The starting design is a nanobody of 125 residues, modelled against a MarR family DNA-binding transcriptional regulator from Hyphomicrobiales. All structures and binding effects described here are computed, and none has been measured.

Target: MYKLTDSVPYLLNRAGVRIAEVFAQRIAEDDLSVAMYRVLAMLKERRESTLGDLADVVSVEISTLSRLVGTLAKRKLVSRTRPEDNGRIVIVRLTPQGEALTERLMPLAVELERTAVHGMSAEEVAALKNALRRMHSNLPAISAKGKVAG

Starting nanobody: QVQLVESGGGVVQPGRSLRLSCAASGSTKSIASMGWYRQAPGKQRELVASIYIETKYTNYADSVKGRFTISRDNSKNTMYLQMNSLKPEDTAVYYCYADVKRSSEDDDEDALRYWGQGTQVTVSS

Backbone model:
């Protein structure tokens, strides 16, 4: 018998919400939301990204991301640059201030992951990560306006 | 308005060094950052190194850390890329860029990126 509270989507969401809540408390003194941190961390990994590509990899609607990036730019944590010959493209990257903040906060994210998987073996954690990647790849891509990307 | 002219490219053997130059002219006081991209045949353009003018903060692609050094001569408005221990995979057209602030005080206005025309670096035995 299928039970919602024993389903993969329910368990995944419940764990994800708790992780996000704990992390939000740990970074609140820096006046930073979890969504803002995710943007900063992704930019540190990619060094710079177009706004469109960034929205794709952080799984956030582009209008929402644009607003987040605007806030981060006003705080001088990111910069926005447009190619001289194509003003429709927005390139986003960390400023030195954003880089420093992200480097200071990443240990908190590492420690949170360590807490969340406490008691699991290295093999269990690897299996969990692989399962999550497989779930993501099994699902069709969702394009703008809810259509499946071809 | 900023114009960028690269120089210093050429053909070298693996393990040797080259120094690329990027001379900036025009409204150079508004340049906030400069850097180098490269594009190998059939590949997308990738960031190699960047430098912020005010803070002198530098950033490098992992593939070039420890081998390449970006620097700038303030008196000449010229940026350099010292490329040591060159490998065949460093073969590419190297483009310098400059990010120019359109207003000295408007943090909300996006910078504008200018590109040079590129200089070829070929590393082959």
């Amino acid at each position: 018998m299928y039970k919602l509270t024993d389903s993969v989507p329910y368990l995944l969401n419940r764990a994800g919400v708790r992780i996000a809540e704990v992390f939000a408390q740990r970074i609140a003194e820096d006046d930073l939301s979890v969504a803002m941190y995710r943007v900063l961390a992704m930019l540190k990994e990619r060094r710079e990204s177009t706004l469109g590509d960034l929205a794709d990899v952080v799984s956030v609607e582009i209008s929402t991301l644009s607003r987040l990036v605007g806030t981060l730019a006003k705080r001088k944590l990111v910069s926005r640059t447009r190619p001289e010959d194509n003003g429709r493209i927005v390139i986003v990257r960390l400023t030195p201030q954003g880089e420093a903040l992200t480097e200071r906060l990443m240990p908190l994210a590492v420690e949170l992951e360590r807490t969340a998987v406490h008691g699991m073996s290295a093999e269990e954690v690897a299996a969990l990560k692989n399962a999550l990647r497989r779930m993501h790849s099994n699902l069709p891509a969702i394009s703008a306006k809810g259509k499946v990307a071809g | 308005q900023v114009q960028l002219v690269e120089s210093g490219g050429g053909v070298v053997q693996p393990g040797r060094s080259l120094r690329l130059s990027c001379a900036a002219s025009g409204s150079t006081k508004s340049i906030a950052s400069m850097g180098w991209y490269r594009q190998a045949p059939g590949k997308q353009r990738e960031l190699v190194a960047s430098i912020y003018i005010e803070t002198k903060y530098t950033n490098y692609a992992d593939s070039v850390k420890g081998r390449f050094t970006i620097s700038r001569d303030n008196s000449k408005n010229t940026m350099y890329l010292q490329m040591n221990s060159l490998k065949p995979e460093d073969t590419a057209v190297y483009y310098c860029y400059a990010d120019v602030k359109r207003s000295s005080e408007d943090d909300d206005e996006d910078a504008l990126r200018y590109w040079g025309q590129g200089t070829q670096v070929t590393v082959s035995s």

Numbering runs sequentially along each chain rather than by an antibody scheme. The binder's CDR3 lies along a target strand, its backbone at Ala111 and Arg113 hydrogen-bonding to target Arg80, Arg82 and Glu84. Target Arg93, on another strand, meets binder Ser33, Tyr52, Tyr97 and Asp99. CDR2 reaches the helix carrying target Pro96 and Glu99, while the framework meets the loop at target Arg47 and Glu48.

Each candidate mutates the incumbent, the best binder so far, and is compared with it.

## Candidate 1: position 52

Tyr52Trp is expected to improve binding. The CDR2 tyrosine hydrogen-bonds to target Arg93 and the Leu94 backbone. Tryptophan gives up those bonds, but still lies against target Arg93 and Pro96 and adds Thr95. A broad aromatic face seems to be worth more here than a hydroxyl. Trp52 is carried forward.

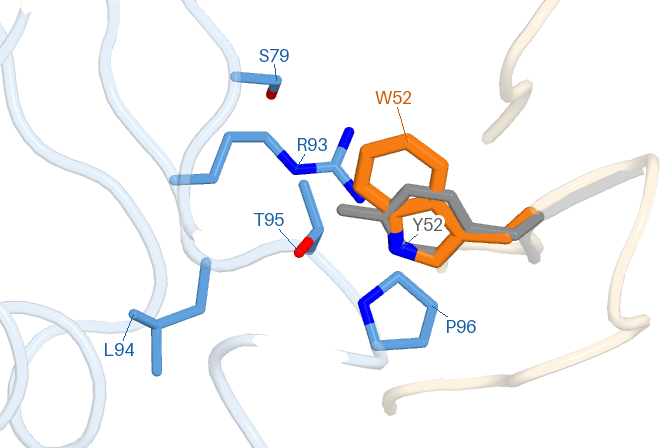
Tyr52Trp near target Arg93, Thr95 and Pro96, with the old side chain gray, the new one orange and target residues blue. These views use one predicted model apiece and draw its polar contacts as dashes; the text goes by what most predictions agree on, which may be fewer bonds.

## Candidate 2: position 112

Predicted affinity following Leu112Phe is about level with the incumbent's. The CDR3 leucine only grazes target Thr81, Arg82 and Glu84, whereas the ring settles against Arg82. That extra contact brings no evident gain, and leucine stays.

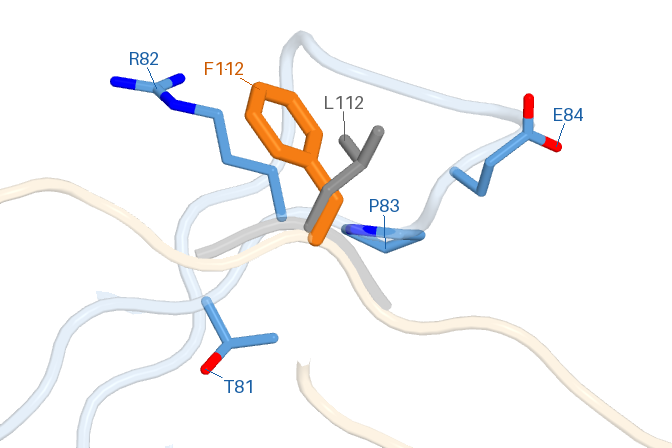
Leu112Phe beside target Thr81, Arg82 and Glu84.

## Candidate 3: CDR3

Under Asp99Asn/Asp107Trp/Asp108Leu/Arg113His, predicted affinity falls steeply. No reliable complex emerges, so the new contacts are unknown. In the incumbent, Asp99 forms a salt bridge with target Arg93 and Arg113 with target Glu48, while Asp107 and Asp108 contribute little contact. Removing these charge pairs is a plausible cause, though no mutation is isolated.

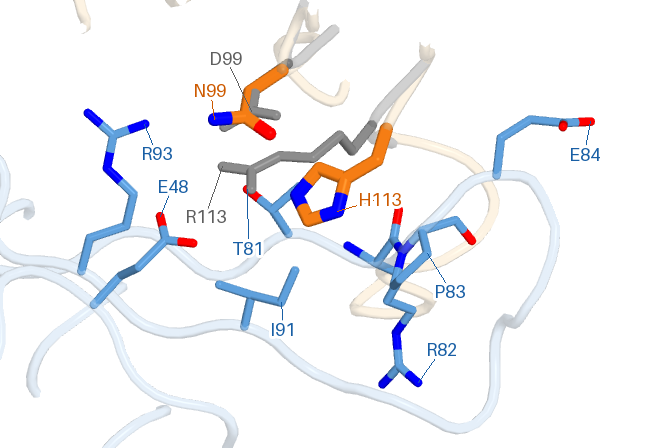
Arg113His and Asp99Asn laid onto the earlier pose, near target Glu48, Thr81 and Arg93.

## Candidate 4: CDR2 and CDR3

In the Asn59Asp/Tyr97Glu/Asp110Ser/Arg113Lys variant, the modelled bond with the target is about as strong as the incumbent's. Asp59 gains a salt bridge to target Arg47, while position 97 loses its hydrogen bond to target Arg93. Ser110 trades salt bridges with target Arg80 and Arg82 for a hydrogen bond to Arg82. Lys113 drops the bridge to target Glu48 but keeps the backbone pairing. Gains and losses may cancel, and the incumbent stands.

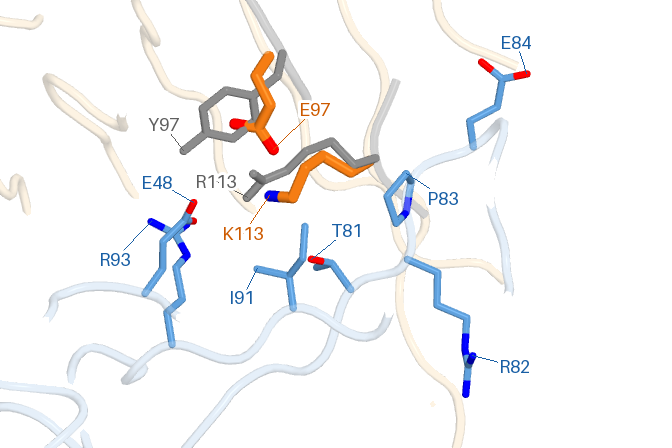
Arg113Lys and Tyr97Glu near target Glu48, Ile91 and Arg93.

## Candidate 5: position 99

Carrying Asp99Tyr, the binder is predicted to be severely impaired, and its placement becomes uncertain. The CDR3 aspartate hydrogen-bonds to target Thr81 and pairs with target Arg93. Tyrosine removes the charge and adds bulk, either of which could disrupt this spot. This time the mutation acts alone, so the effect belongs to position 99.

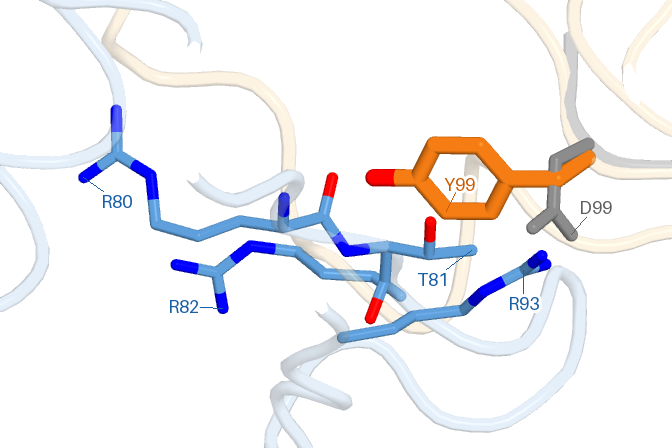
Asp99Tyr laid onto the earlier pose, near target Thr81 and Arg93.

## Candidate 6: CDR2 and CDR3

In silico, the affinity of Tyr57Pro/Tyr97Leu/Asp107Asn/Tyr114Trp is on par with the incumbent's. Pro57 keeps contact with target Pro96 but not Glu99, Asn107 just brushes target Arg80, and Trp114 rests on target Glu84 as tyrosine does. Leu97 cannot hydrogen-bond to target Arg93; together with candidate 4, this suggests that the bond is dispensable. Nothing is kept.

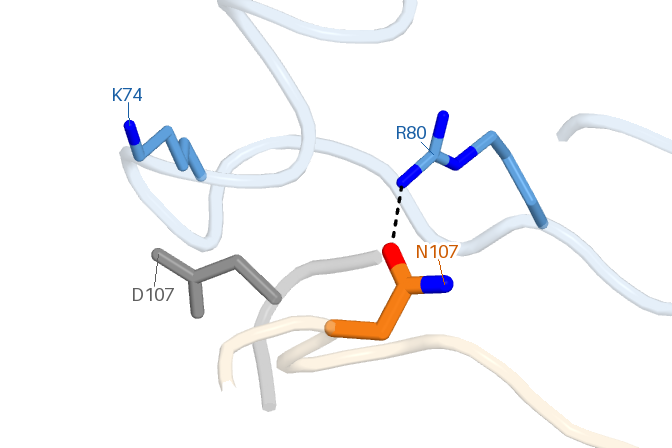
Asp107Asn near target Lys74 and Arg80.

## Candidate 7: CDR1 and CDR3

Ser33Val/Ala111Leu is expected to strengthen binding. Val33 replaces a hydrogen bond to target Arg93 with nonpolar contact. Leu111 keeps alanine's backbone pairing and its contact with target Thr81. Nearby, binder Glu109 gains a backbone bond to target Arg80, although Tyr97 and Asp99 lose hydrogen bonds. Fuller hydrophobic packing may explain the gain, but neither mutation can claim it alone. Both enter the incumbent.

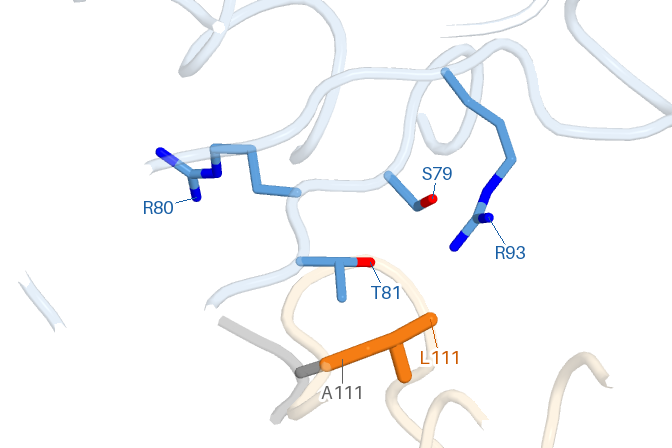
Ala111Leu near target Ser79, Thr81 and Arg93.

## Candidate 8: CDR2 and CDR3

Computed affinity following Trp52Arg/Tyr97Met/Leu111Ile/Arg113Ser decreases sharply, and the model finds no dependable binding position. Arg52 would replace the aromatic face with a positive charge beside target Arg93. Ser113 cannot form the salt bridge to target Glu48, and Ile111 adds branching next to the paired backbone. Any of these could contribute, while Met97 replaces only a marginal contact.

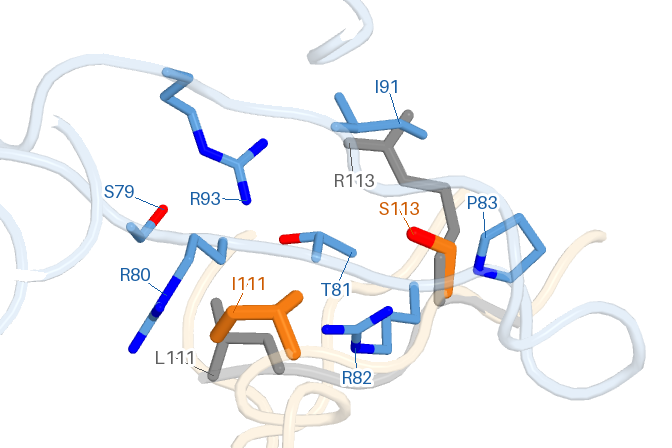
Arg113Ser and Leu111Ile laid onto the earlier pose, near target Thr81, Arg82 and Arg93.

## Candidate 9: positions 52 and 110

Under Trp52Phe/Asp110Lys, predicted affinity moves far downward. Phe52 touches the same target residues as tryptophan, though with a smaller ring. Lys110 loses the salt bridge to target Arg80 and brings positive charge to an arginine-rich strand. Since serine is tolerated there in candidate 4, repulsion is a likelier explanation than the lost bridge alone, but the ring change may share the cost.

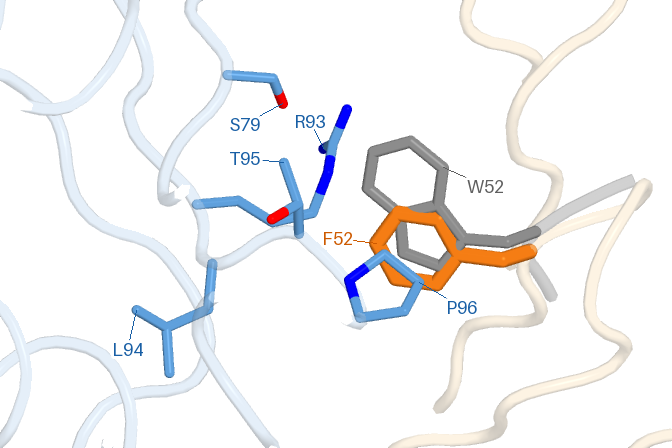
Trp52Phe near target Arg93, Thr95 and Pro96.

## Candidate 10: positions 57 and 99

In the Tyr57Asp/Asp99Tyr variant, predicted binding is much weaker than in the incumbent, with no trustworthy arrangement of the complex. Asp57 would put an acid where a ring lies against target Pro96 and Glu99. However, Asp99Tyr removes the bridge to target Arg93 and is highly damaging alone, so little can be inferred about position 57.

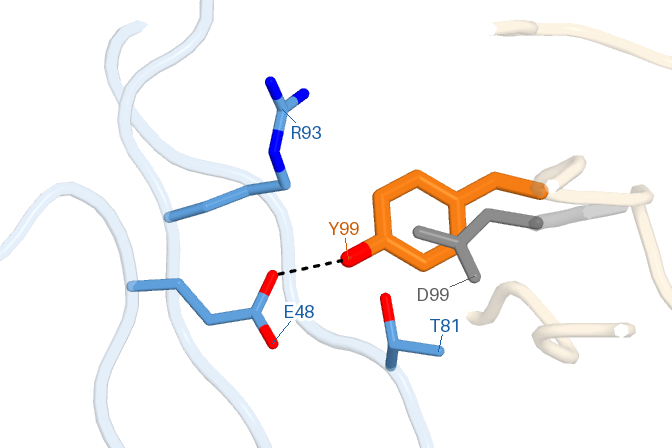
Asp99Tyr near target Glu48, Thr81 and Arg93.

## Candidate 11: CDR2 and CDR3

Carrying Thr55Ser/Tyr97Lys/Asp108Leu/Leu111Phe, the binder is predicted to bind less well. Positions 55 and 108 remain peripheral, and Phe111 extends its contact to target Ser79. Lys97 places a positive charge near target Arg93, which loses its salt bridge with binder Asp99 and its contact with Val33. That disturbance probably outweighs its new hydrogen bonds to binder Ser50 and Asn59.

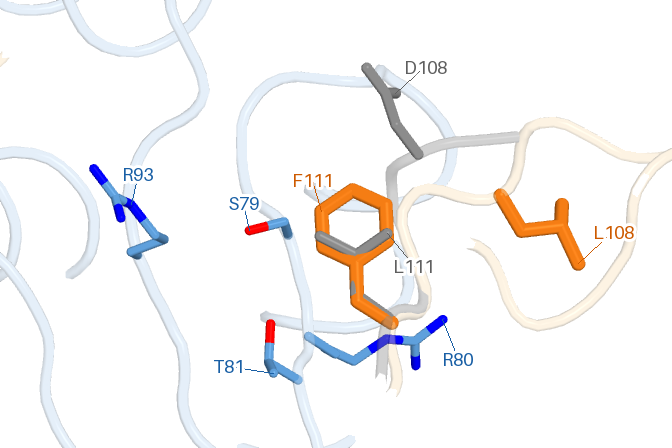
Leu111Phe and Asp108Leu near target Ser79, Arg80 and Thr81.

## Candidate 12: CDR2 and CDR3

In silico, the affinity of Tyr57Phe/Leu111Met/Leu112Gly/Tyr114Trp declines relative to the incumbent. Phe57, Met111 and Trp114 preserve their predecessors' contacts, while Gly112 gives up most of leucine's contact with target Arg82 and Glu84. Glycine may also loosen the paired stretch of CDR3, which makes it the leading suspect.

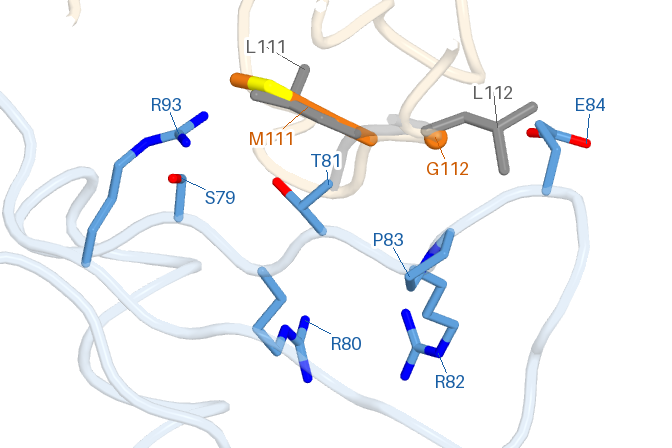
Leu111Met and Leu112Gly beside target Thr81, Arg82 and Glu84.

## Candidate 13: across the CDRs

Val33Trp/Trp52Thr/Glu109Leu/Leu111Gln is expected to weaken binding. Trp33 still meets target Arg93, and Gln111 adds hydrogen bonds to target Thr81 and Arg93. Thr52, however, loses tryptophan's hold on target Arg93, Thr95 and Pro96, and Leu109 loses the glutamate's contacts, including a salt bridge to target Lys76. The new polar bonds apparently do not make up for this.

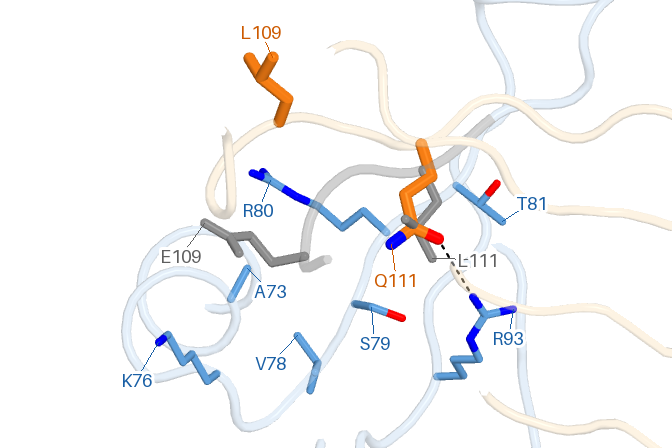
Leu111Gln and Glu109Leu near target Lys76, Thr81 and Arg93.

## Candidate 14: positions 57 and 99

Predicted affinity following Tyr57Leu/Asp99Trp drops heavily, and the complex cannot be placed with confidence. Leu57 removes the ring facing target Pro96 and Glu99, a loss tolerated in candidate 6. Suspicion therefore falls on Trp99, another bulky, uncharged replacement for the aspartate paired with target Arg93.

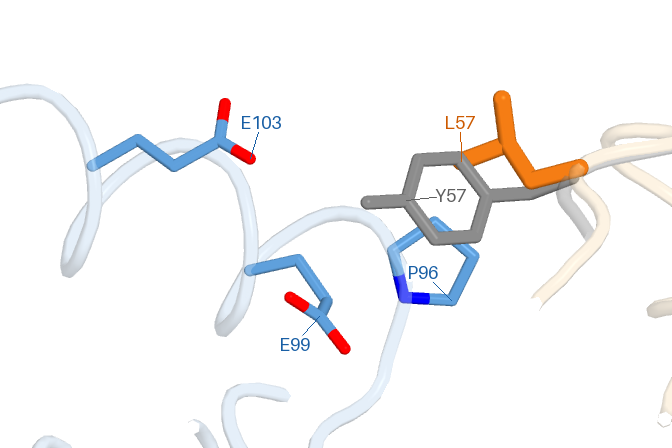
Tyr57Leu laid onto the earlier pose, near target Pro96, Glu99 and Glu103.

## Candidate 15: position 28

Under Thr28Asp, computed affinity is essentially unmoved. Neither residue at this CDR1 position makes a lasting contact with the target, so the added charge seems to have no partner. Threonine stays.

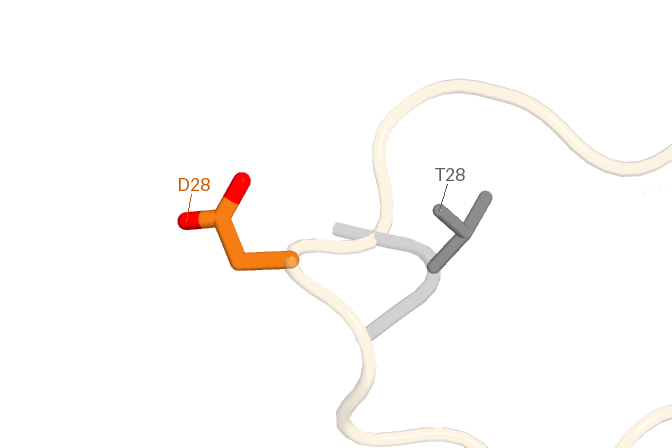
Thr28Asp, with the old binder laid onto the new pose and no target residue close enough to draw.

## Candidate 16: CDR2 and CDR3

In the Asn59Arg/Glu109Arg/Asp110Glu/Tyr114Lys variant, modelled binding is weaker than in the incumbent. Arg59 and Lys114 gain salt bridges to target Glu99 and Glu84 respectively, and Glu110 keeps the bridge to target Arg80. But Arg59 also sits close to target Arg47, and Arg109 forfeits the bridge to target Lys76. Extra positive charge on this largely basic surface may cost more than the new pairs return.

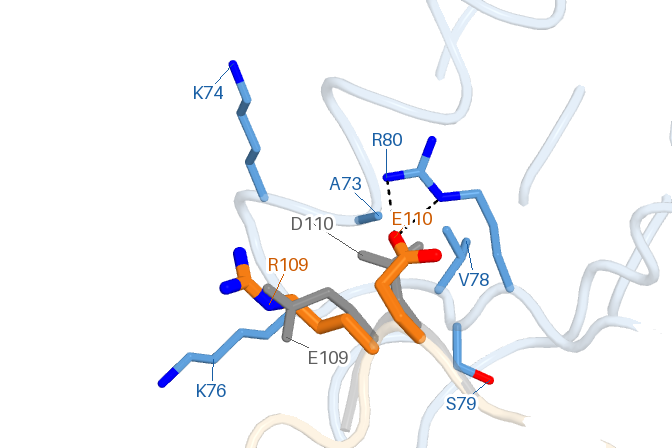
Glu109Arg and Asp110Glu near target Lys74, Lys76 and Arg80.

## Candidate 17: CDR1 and CDR3

Carrying Ser30Arg/Arg102Pro/Glu105Ala/Leu112Ile, the binder is predicted to bind better. Positions 30, 102 and 105 have no steady target contact before or after, and Ile112 keeps contact with target Glu84 but not Arg82. Elsewhere, binder Trp52 reaches target Ser79, Asp99 regains its hydrogen bond to target Thr81, and Asp110 lies against target Arg80, while Glu109 loses its backbone bond. The mutated residues' own contacts do not explain the gain; a change in CDR3 shape is one possibility. The whole set is adopted.

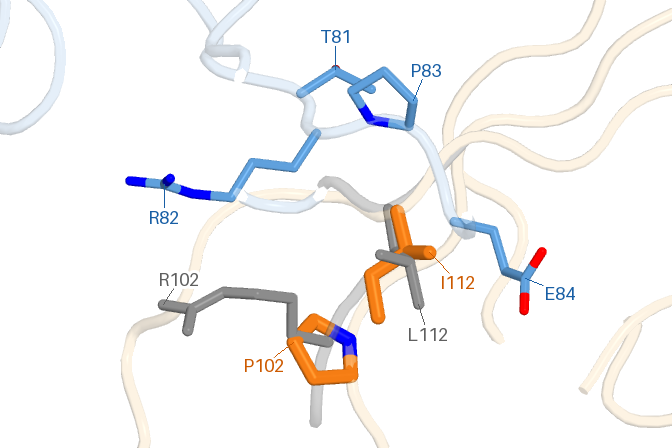
Leu112Ile and Arg102Pro, with target Thr81, Arg82, Pro83 and Glu84.

## Candidate 18: CDR2 and CDR3

In silico, the affinity of Tyr57Asp/Tyr97Val/Asp110Thr/Ile112Phe falls below the incumbent's. Thr110 still touches target Arg80 and Arg82 but cannot form salt bridges, and Asp57 loses contact with target Glu99, which it may repel. Val97 gives up only a faint contact, and Phe112 shifts from target Glu84 to Arg82. The charge changes are plausible causes, though neither is isolated.

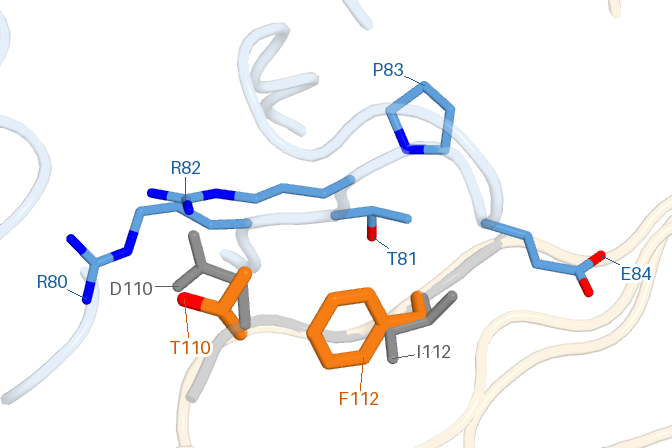
Asp110Thr and Ile112Phe beside target Arg80, Arg82 and Glu84.

## The resulting design

Candidate 17 is the best design overall. It carries Ser30Arg/Ser33Val/Tyr52Trp/Arg102Pro/Glu105Ala/Ala111Leu/Leu112Ile, has a confidently modelled interface, and is predicted to bind far better than the starting nanobody.

Final sequence: QVQLVESGGGVVQPGRSLRLSCAASGSTKRIAVMGWYRQAPGKQRELVASIWIETKYTNYADSVKGRFTISRDNSKNTMYLQMNSLKPEDTAVYYCYADVKPSSADDDEDLIRYWGQGTQVTVSS

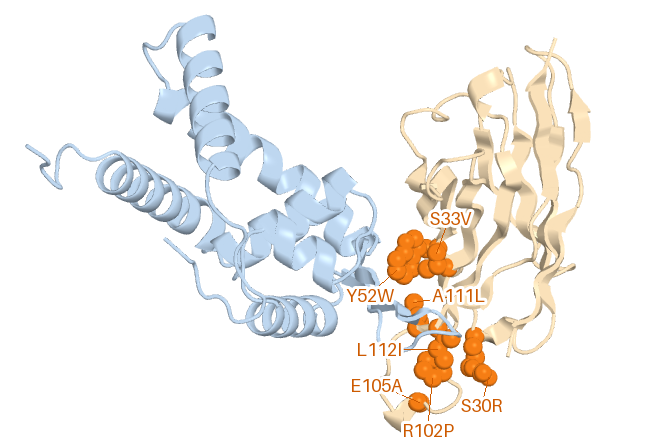
The whole final complex, with the target pale blue, the binder pale orange and side chains that differ from the start as orange spheres.

## What the target wants

The predictions favor a binder built around target Arg93 and the strand from Ser79 to Pro83. The clearest preferences, each supported by a single mutation, are tryptophan at binder position 52, covering target Arg93, Thr95 and Pro96, and aspartate at 99, paired with target Arg93. Val33 and Leu111 are favored together as nonpolar side chains at the same site.

Along the strand, the favored design pairs the backbone of binder positions 111 and 113 with target Arg80, Arg82 and Glu84, with a hydrophobic residue at 112. Asp110 complements the target arginines and Arg113 complements target Glu48, although serine and lysine there are tolerated in one combination. Binder Tyr57 and Tyr114 cover the edges and appear more adaptable, and the Tyr97 hydrogen bond seems unnecessary.

The predictions most clearly disfavor a bulky aromatic at binder position 99. On evidence from combined mutations, they also argue against a small or positive residue at 52, glycine at 112, and positive charge at 97, 109 or 110, where the binder faces the target's arginines and lysines.